# Side-chain swaps in a nanobody against acylphosphatase

The binder covers a patch of a gammaproteobacterial acylphosphatase where a helical face, bearing both acidic and nonpolar side chains, meets a neighboring strand. All structures and effects on binding described here are a computational model's estimates, presumably reasonable but not measured.

Target sequence: MSHICVKATVSGRVQRVGFRFHTAHEGLKHSLTGYARNEADGSVTVLMCGEERNVEALLAWLVQGPPTANVIQLVHEHVDWQAIDGFSIQ

Starting nanobody (VHH): QVQLVESGGGMVQPGGSLRLSCAASGFKFSEYLMSWVRRAPGKGPEWVSTITRDGSYKNYADSVKGRFTISRDNAKNTLYLQMNSLKPEDTALYYCAAEDIYENPQHWGQGTQVTVSS

Predicted complex (target, then binder):
């Protein structure tokens, strides 16, 4: 199993609905590090780093997100490894 | 080249069951995260369920949780949706979709109709 980082941009009604908190919680459950950050355009950027299988699991969760959110689009790409402690909200 | 072909739809009474299939060709099915999405009459697309490449993680919309089961057979390049306890609200055109976790192309099928009516 390889360790990878994936960066996702999540669009829709995803700010001020608990999205970052739930994303960080799910990331920690899958033993991932990274962050969930609100962007000025209303989207949320999620960096997720760890074992490929666990990154995949978080991506599968992000397709829906928490019930309080409405995810319209999920765009993601593999990025270079980043050494990050924990899973923060930004 | 890339094809996703859904089948198994039909008419069924409330409380009934159907099993949808999605046959994939033209790409390496086992490398793709797979989803079911539905479109009810007069509505936009609604996500139903997603399954990881090896099937180890599955996620469901709240409206179908406990009634629908997503699965895949990578040896047969086929995705499935077992639908139990069907309701009239489940009436929709059901599509499968494929997503590569390293790059973000999505491939879609043409859909299979499910009609739940008394």
């Amino acid at each position: 199993m390889s360790h990878i980082c994936v960066k996702a941009t999540v669009s829709g009604r995803v700010q001020r609905v608990g999205f970052r908190f739930h994303t960080a919680h799910e990331g920690l459950k899958h033993s991932l590090t990274g962050y969930a950050r609100n962007e000025a355009d209303g989207s949320v950027t999620v960096l997720m780093c760890g074992e490929e299988r666990n990154v995949e699991a978080l991506l599968a969760w992000l397709v829906q997100g928490p019930p309080t959110a409405n995810v319209i689009q999920l765009v993601h790409e593999h990025v270079d490894w980043q050494a990050i402690d924990g899973f923060s909200i930004q | 080249q890339v094809q996703l072909v859904e089948s198994g739809g039909g008419m069924v009474q409330p409380g009934g069951s159907l099993r949808l299939s999605c046959a994939a060709s033209g790409f390496k099915f086992s490398e793709y995260l797979m989803s079911w999405v539905r479109r009810a009459p007069g509505k936009g697309p609604e996500w139903v369920s997603t399954i990881t490449r090896d099937g180890s993680y599955k996620n469901y919309a709240d409206s179908v949780k406990g009634r629908f089961t997503i699965s895949r057979d990578n040896a047969k390049n086929t995705l499935y949706l077992q639908m139990n306890s069907l309701k009239p609200e489940d009436t929709a055109l059901y599509y499968c979709a494929a997503e590569d976790i390293y790059e973000n192309p999505q491939h879609w099928g043409q859909g299979t109709q499910v009609t739940v009516s008394s």

Residues are numbered sequentially along each chain, not by an antibody scheme. Every swap is made in the binder and compared with the baseline, the best design so far.

## 1. I101N

In CDR3, I101 rests against target E52, E56 and L59 and makes a backbone hydrogen bond to target H76. All told, the I101N variant is predicted to bind more weakly, and the starting design remains the baseline. No reliable bound arrangement emerges, but polar asparagine is probably a poor partner for L59 and the carbon stems of the glutamates.

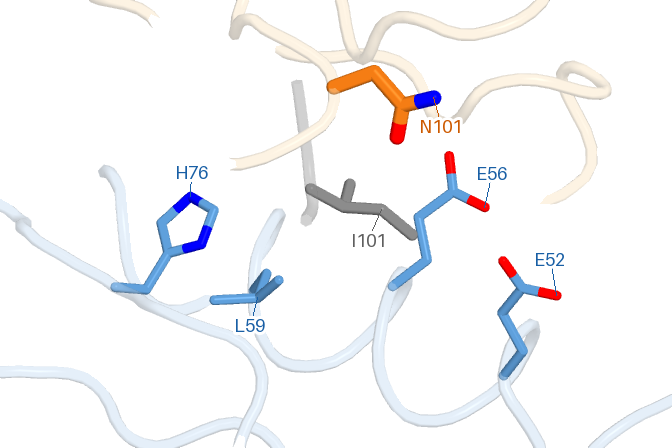
I101N overlaid on the baseline pose, with the old side chain gray, the new one orange, and target E52, E56, L59 and H76 blue. Only one of the repeated predictions is pictured each time, with dashes for its possible hydrogen bonds; the discussion ignores those that don't recur across predictions.

## 2. T52Y

T52 in CDR2 lies against target E56. The T52Y variant's predicted grip is far looser than before, so threonine stays. The variant cannot be placed on the target with confidence, perhaps because tyrosine is too bulky to fit beside the helix.

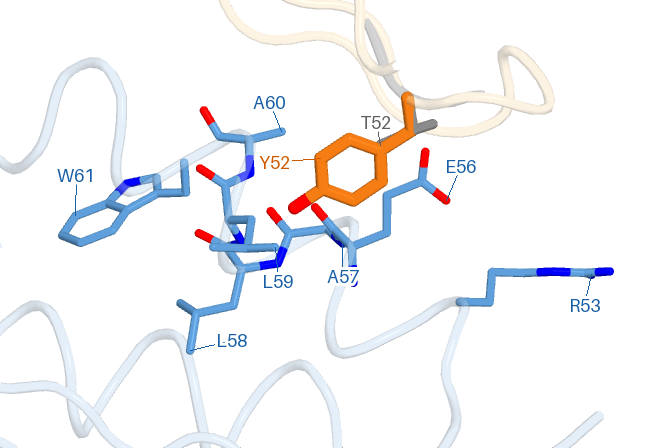
T52Y overlaid on the baseline pose, with target residues including E56, A57 and A60.

## 3. I101F

This swap puts phenylalanine in place of the isoleucine that contacts target E52, E56, L59 and H76. If I101F is introduced, binding is expected to improve, and this design becomes the baseline. F101 keeps those partners, reaches target I4 and H78, and adds a backbone hydrogen bond to H78. The ring probably fills the space between helix and strands more completely.

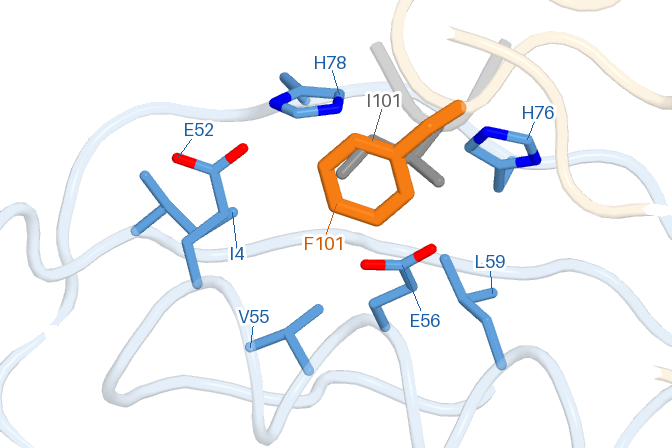
I101F with target I4, E52, V55, E56, L59, H76 and H78.

## 4. K58I

K58 in CDR2 has no lasting contact with the target. With K58I, the binder is predicted to be on par with the baseline, and the swap is not adopted. Isoleucine finds no consistent partner either, which likely explains the indifference.

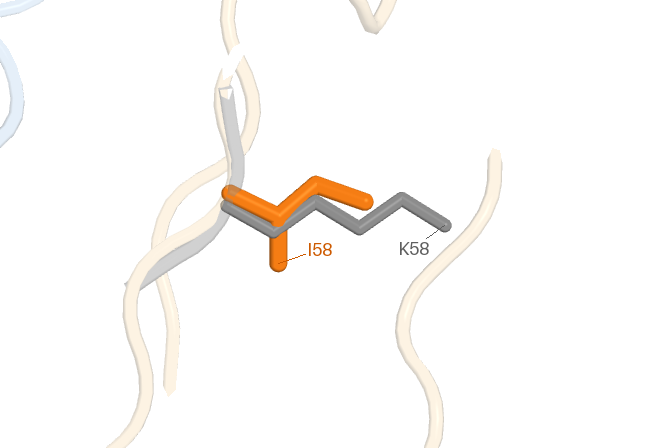
K58I, with no target residue near enough to draw.

## 5. Y102H

Y102 in CDR3 hydrogen-bonds to target E52 and leans on target H78. All told, the Y102H variant is predicted to bind far more weakly, and tyrosine is retained. The modelled complex is too uncertain to show new contacts. Histidine, being shorter, may be unable to reach E52 while staying against H78.

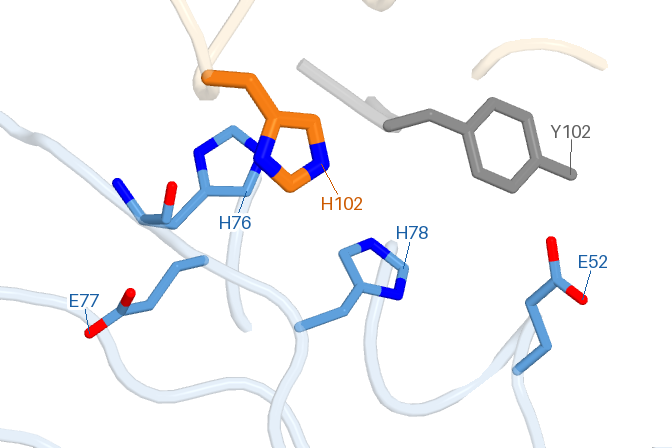
Y102H overlaid on the baseline pose, with target E52, H76, E77 and H78.

## 6. D100S

D100 in CDR3 makes a backbone hydrogen bond to target H76. The D100S variant's computed grip is tighter than before, making I101F+D100S the baseline. Serine only grazes H76 in this model, so the contacts do not explain the gain. Shedding a negative charge near an acidic target surface is one possible benefit.

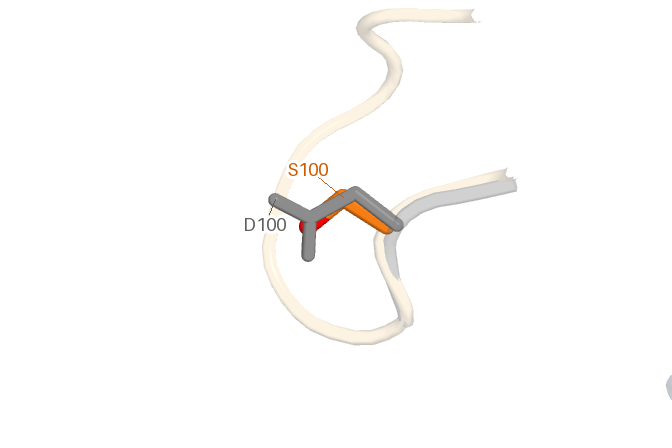
D100S, with no target residue within drawing range.

## 7. E99D

In the baseline, E99 of CDR3 just brushes target L74 and H76. If E99D is introduced, binding is expected to weaken, so the baseline stands. Aspartate keeps only a faint contact with H76, and binder N104 loses its hydrogen bond to that residue's backbone. Holding the same charge on a shorter side chain may unsettle the loop along the strand.

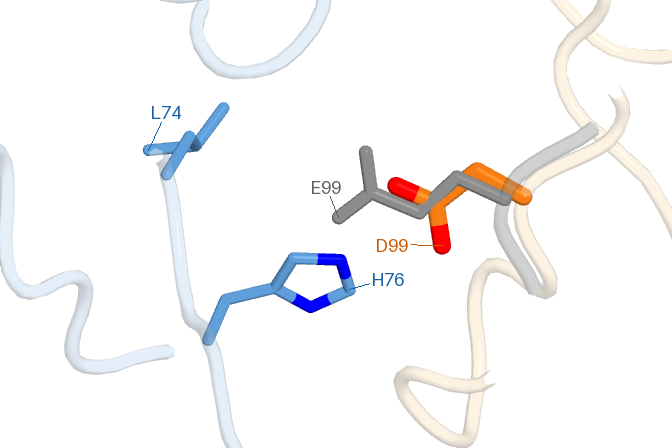
E99D with target L74 and H76.

## 8. Y57D

Y57 in CDR2 covers target H30, A57 and A60. Y57D gives a binder predicted to be far poorer than the baseline, and it is dropped. The variant has no dependable pose. A small, charged aspartate presumably cannot replace a broad ring over two alanines and a histidine.

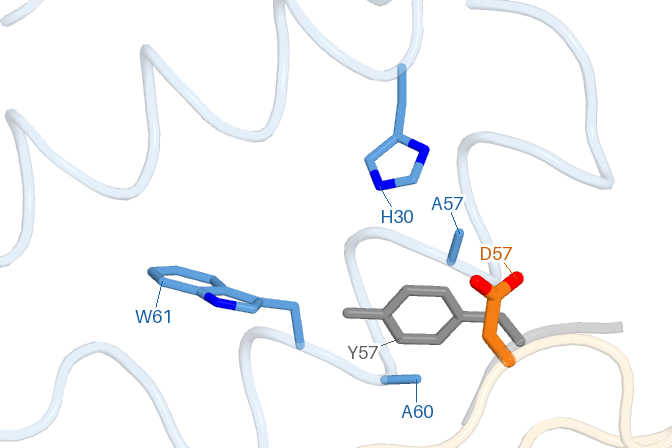
Y57D with target H30, A57, A60 and W61.

## 9. R53N

The binder's R53, in CDR2, forms salt bridges with target E52 and E56, and also meets E56 through packing and a backbone hydrogen bond. All told, the R53N variant is computed to bind far more weakly, so arginine stays. Its placement on the target is unresolved, probably because short, neutral asparagine can supply neither salt bridge.

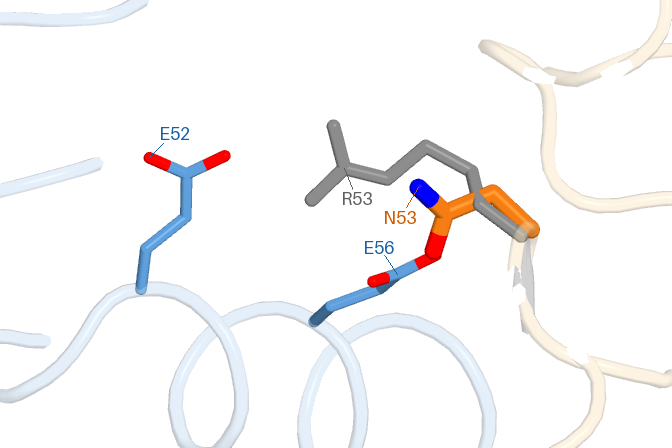
R53N overlaid on the baseline pose, with target E52 and E56.

## 10. N59Q

N59 in CDR2 lightly contacts target A60 and W61. The N59Q variant's predicted grip is looser than before, and the swap is discarded. Glutamine retains only a glancing contact with W61. Such marginal contacts explain little, although the longer side chain may fit less well.

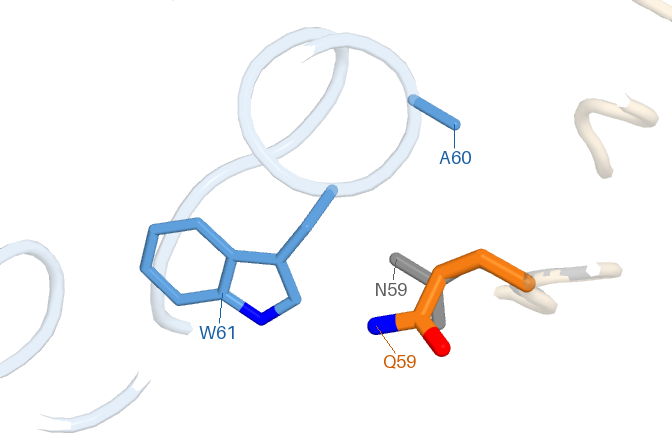
N59Q with target A60 and W61.

## 11. F101L

In the baseline, F101 nestles among target I4, E52, V55, E56, L59 and H78, with backbone hydrogen bonds to H76 and H78. If F101L is introduced, binding is expected to weaken greatly, so phenylalanine is kept. Leucine preserves only the packing against E52 and E56 and the bond to H76. Like the earlier comparison with isoleucine, this suggests that the site needs the ring's size and shape as well as its nonpolar character.

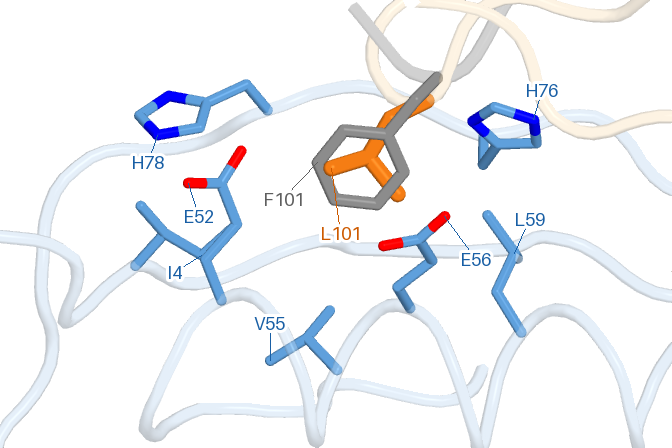
F101L with target I4, E52, V55, E56, L59, H76 and H78.

## 12. T52Y

T52, still against target E56, is now swapped for tyrosine in the I101F+D100S background. T52Y again gives a binder predicted to be far poorer than the baseline, and it is set aside. No trustworthy complex results, suggesting that the CDR3 changes do not relieve the presumed crowding.

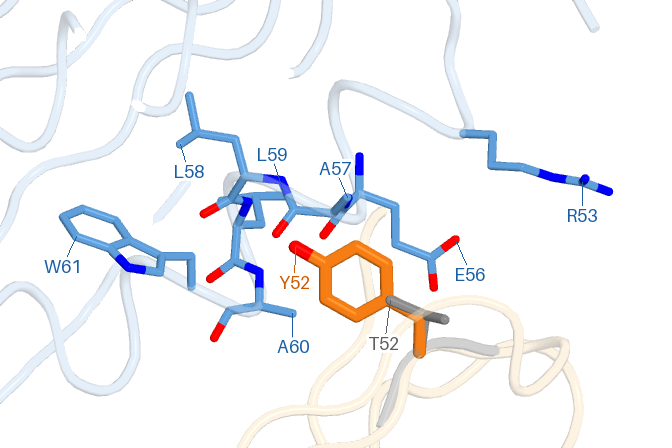
T52Y overlaid on the baseline pose, with target residues including E56, A57 and A60.

## 13. Y57K

Lysine replaces the CDR2 tyrosine that lies over target H30, A57 and A60. All told, the Y57K variant is predicted to bind far more weakly, leaving the baseline unchanged. Its bound position is uncertain. Since both charges fare badly here, loss of the ring's packing is the likelier cause than the sign of the charge.

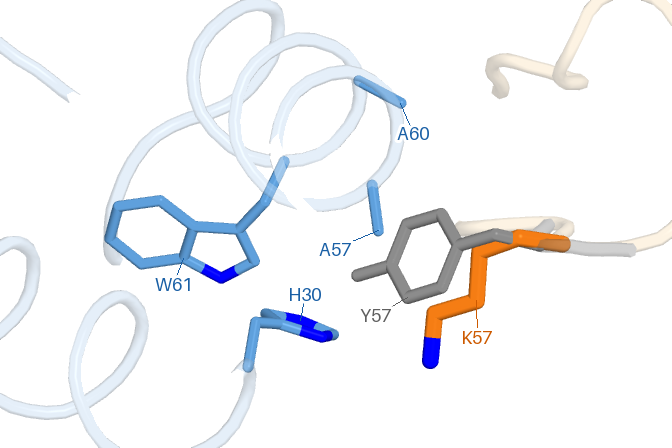
Y57K with target H30, A57, A60 and W61.

## 14. N59D

N59, which skims target A60 and W61, becomes the similarly sized aspartate. The N59D variant's modelled grip is far looser than before, and asparagine remains. As with glutamine, only a slight contact with W61 survives, so contacts do not account for the larger loss. The added negative charge may be costly at the edge of the interface.

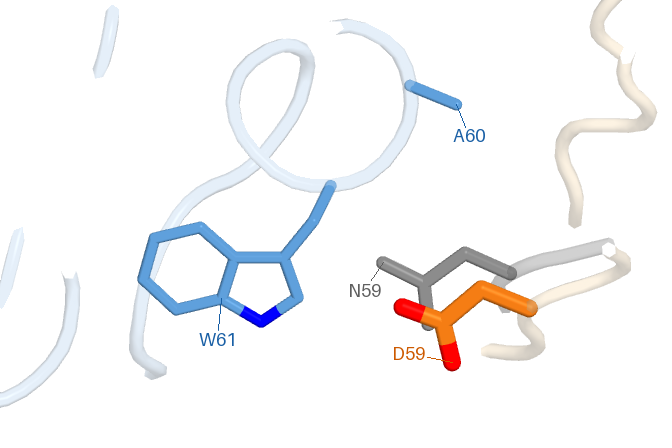
N59D with target A60 and W61.

## 15. E99M

Methionine replaces E99, which has only marginal contact with target L74 and H76. If E99M is introduced, binding is expected to improve greatly, and the baseline becomes I101F+D100S+E99M. M99 packs against target L59, L74 and H76. Elsewhere, binder E103 gains a backbone hydrogen bond to H76, and binder Q106 bonds to the backbone of L74. A flexible nonpolar chain probably suits the two leucines better than either acid, letting CDR3 settle along the strand.

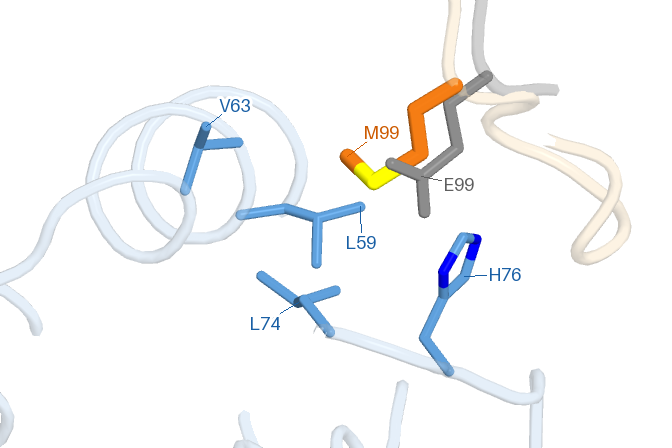
E99M with target L59, V63, L74 and H76.

## 16. E103I

E103 in CDR3 now has a backbone hydrogen bond to target H76. With E103I, the binder is predicted to be poorer than the baseline, so glutamate is kept. Isoleucine merely brushes H76, and binder Q106 loses its bond to the backbone of target L74. The branched side chain may shift the loop enough to disturb both bonds.

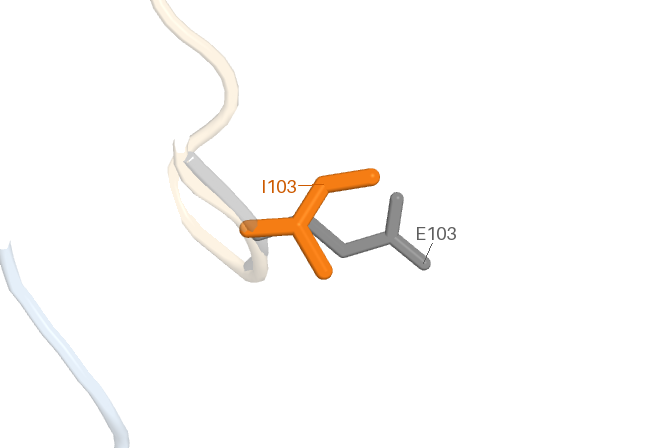
E103I, with no target residue close enough to show.

## The resulting design

The best design overall is I101F+D100S+E99M, which is predicted to bind far better than the starting nanobody.

Final sequence: QVQLVESGGGMVQPGGSLRLSCAASGFKFSEYLMSWVRRAPGKGPEWVSTITRDGSYKNYADSVKGRFTISRDNAKNTLYLQMNSLKPEDTALYYCAAMSFYENPQHWGQGTQVTVSS

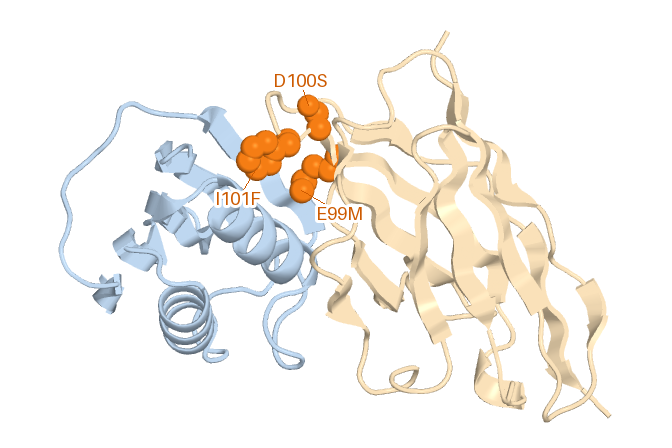
The whole final complex, with the target pale blue, the binder pale orange, and the side chains from I101F+D100S+E99M as orange spheres.

## What this target wants from a binder

The predictions favor a CDR3 that places nonpolar bulk between the target's helix and strands: methionine at binder position 99 against target L59 and L74, and phenylalanine at 101 reaching target I4, L59 and H78. They also favor serine over aspartate at 100, and tyrosine at 102 to span target E52 and H78. Hydrogen bonds involving backbone atoms link binder S100, F101, E103, N104 and Q106 to the target strand.

In CDR2, the predictions favor compact T52 beside the helix, positive R53 for target E52 and E56, aromatic Y57 over target H30, A57 and A60, and neutral N59. Binder L33, W47 and T50 also contact the helix, but are untested.

The binder changes to avoid, by these predictions, are a bulky ring at 52, loss of arginine at 53, charged residues at 57, glutamine or aspartate at 59, acids at 99 and 100, smaller side chains at 101 and 102, and isoleucine at 103.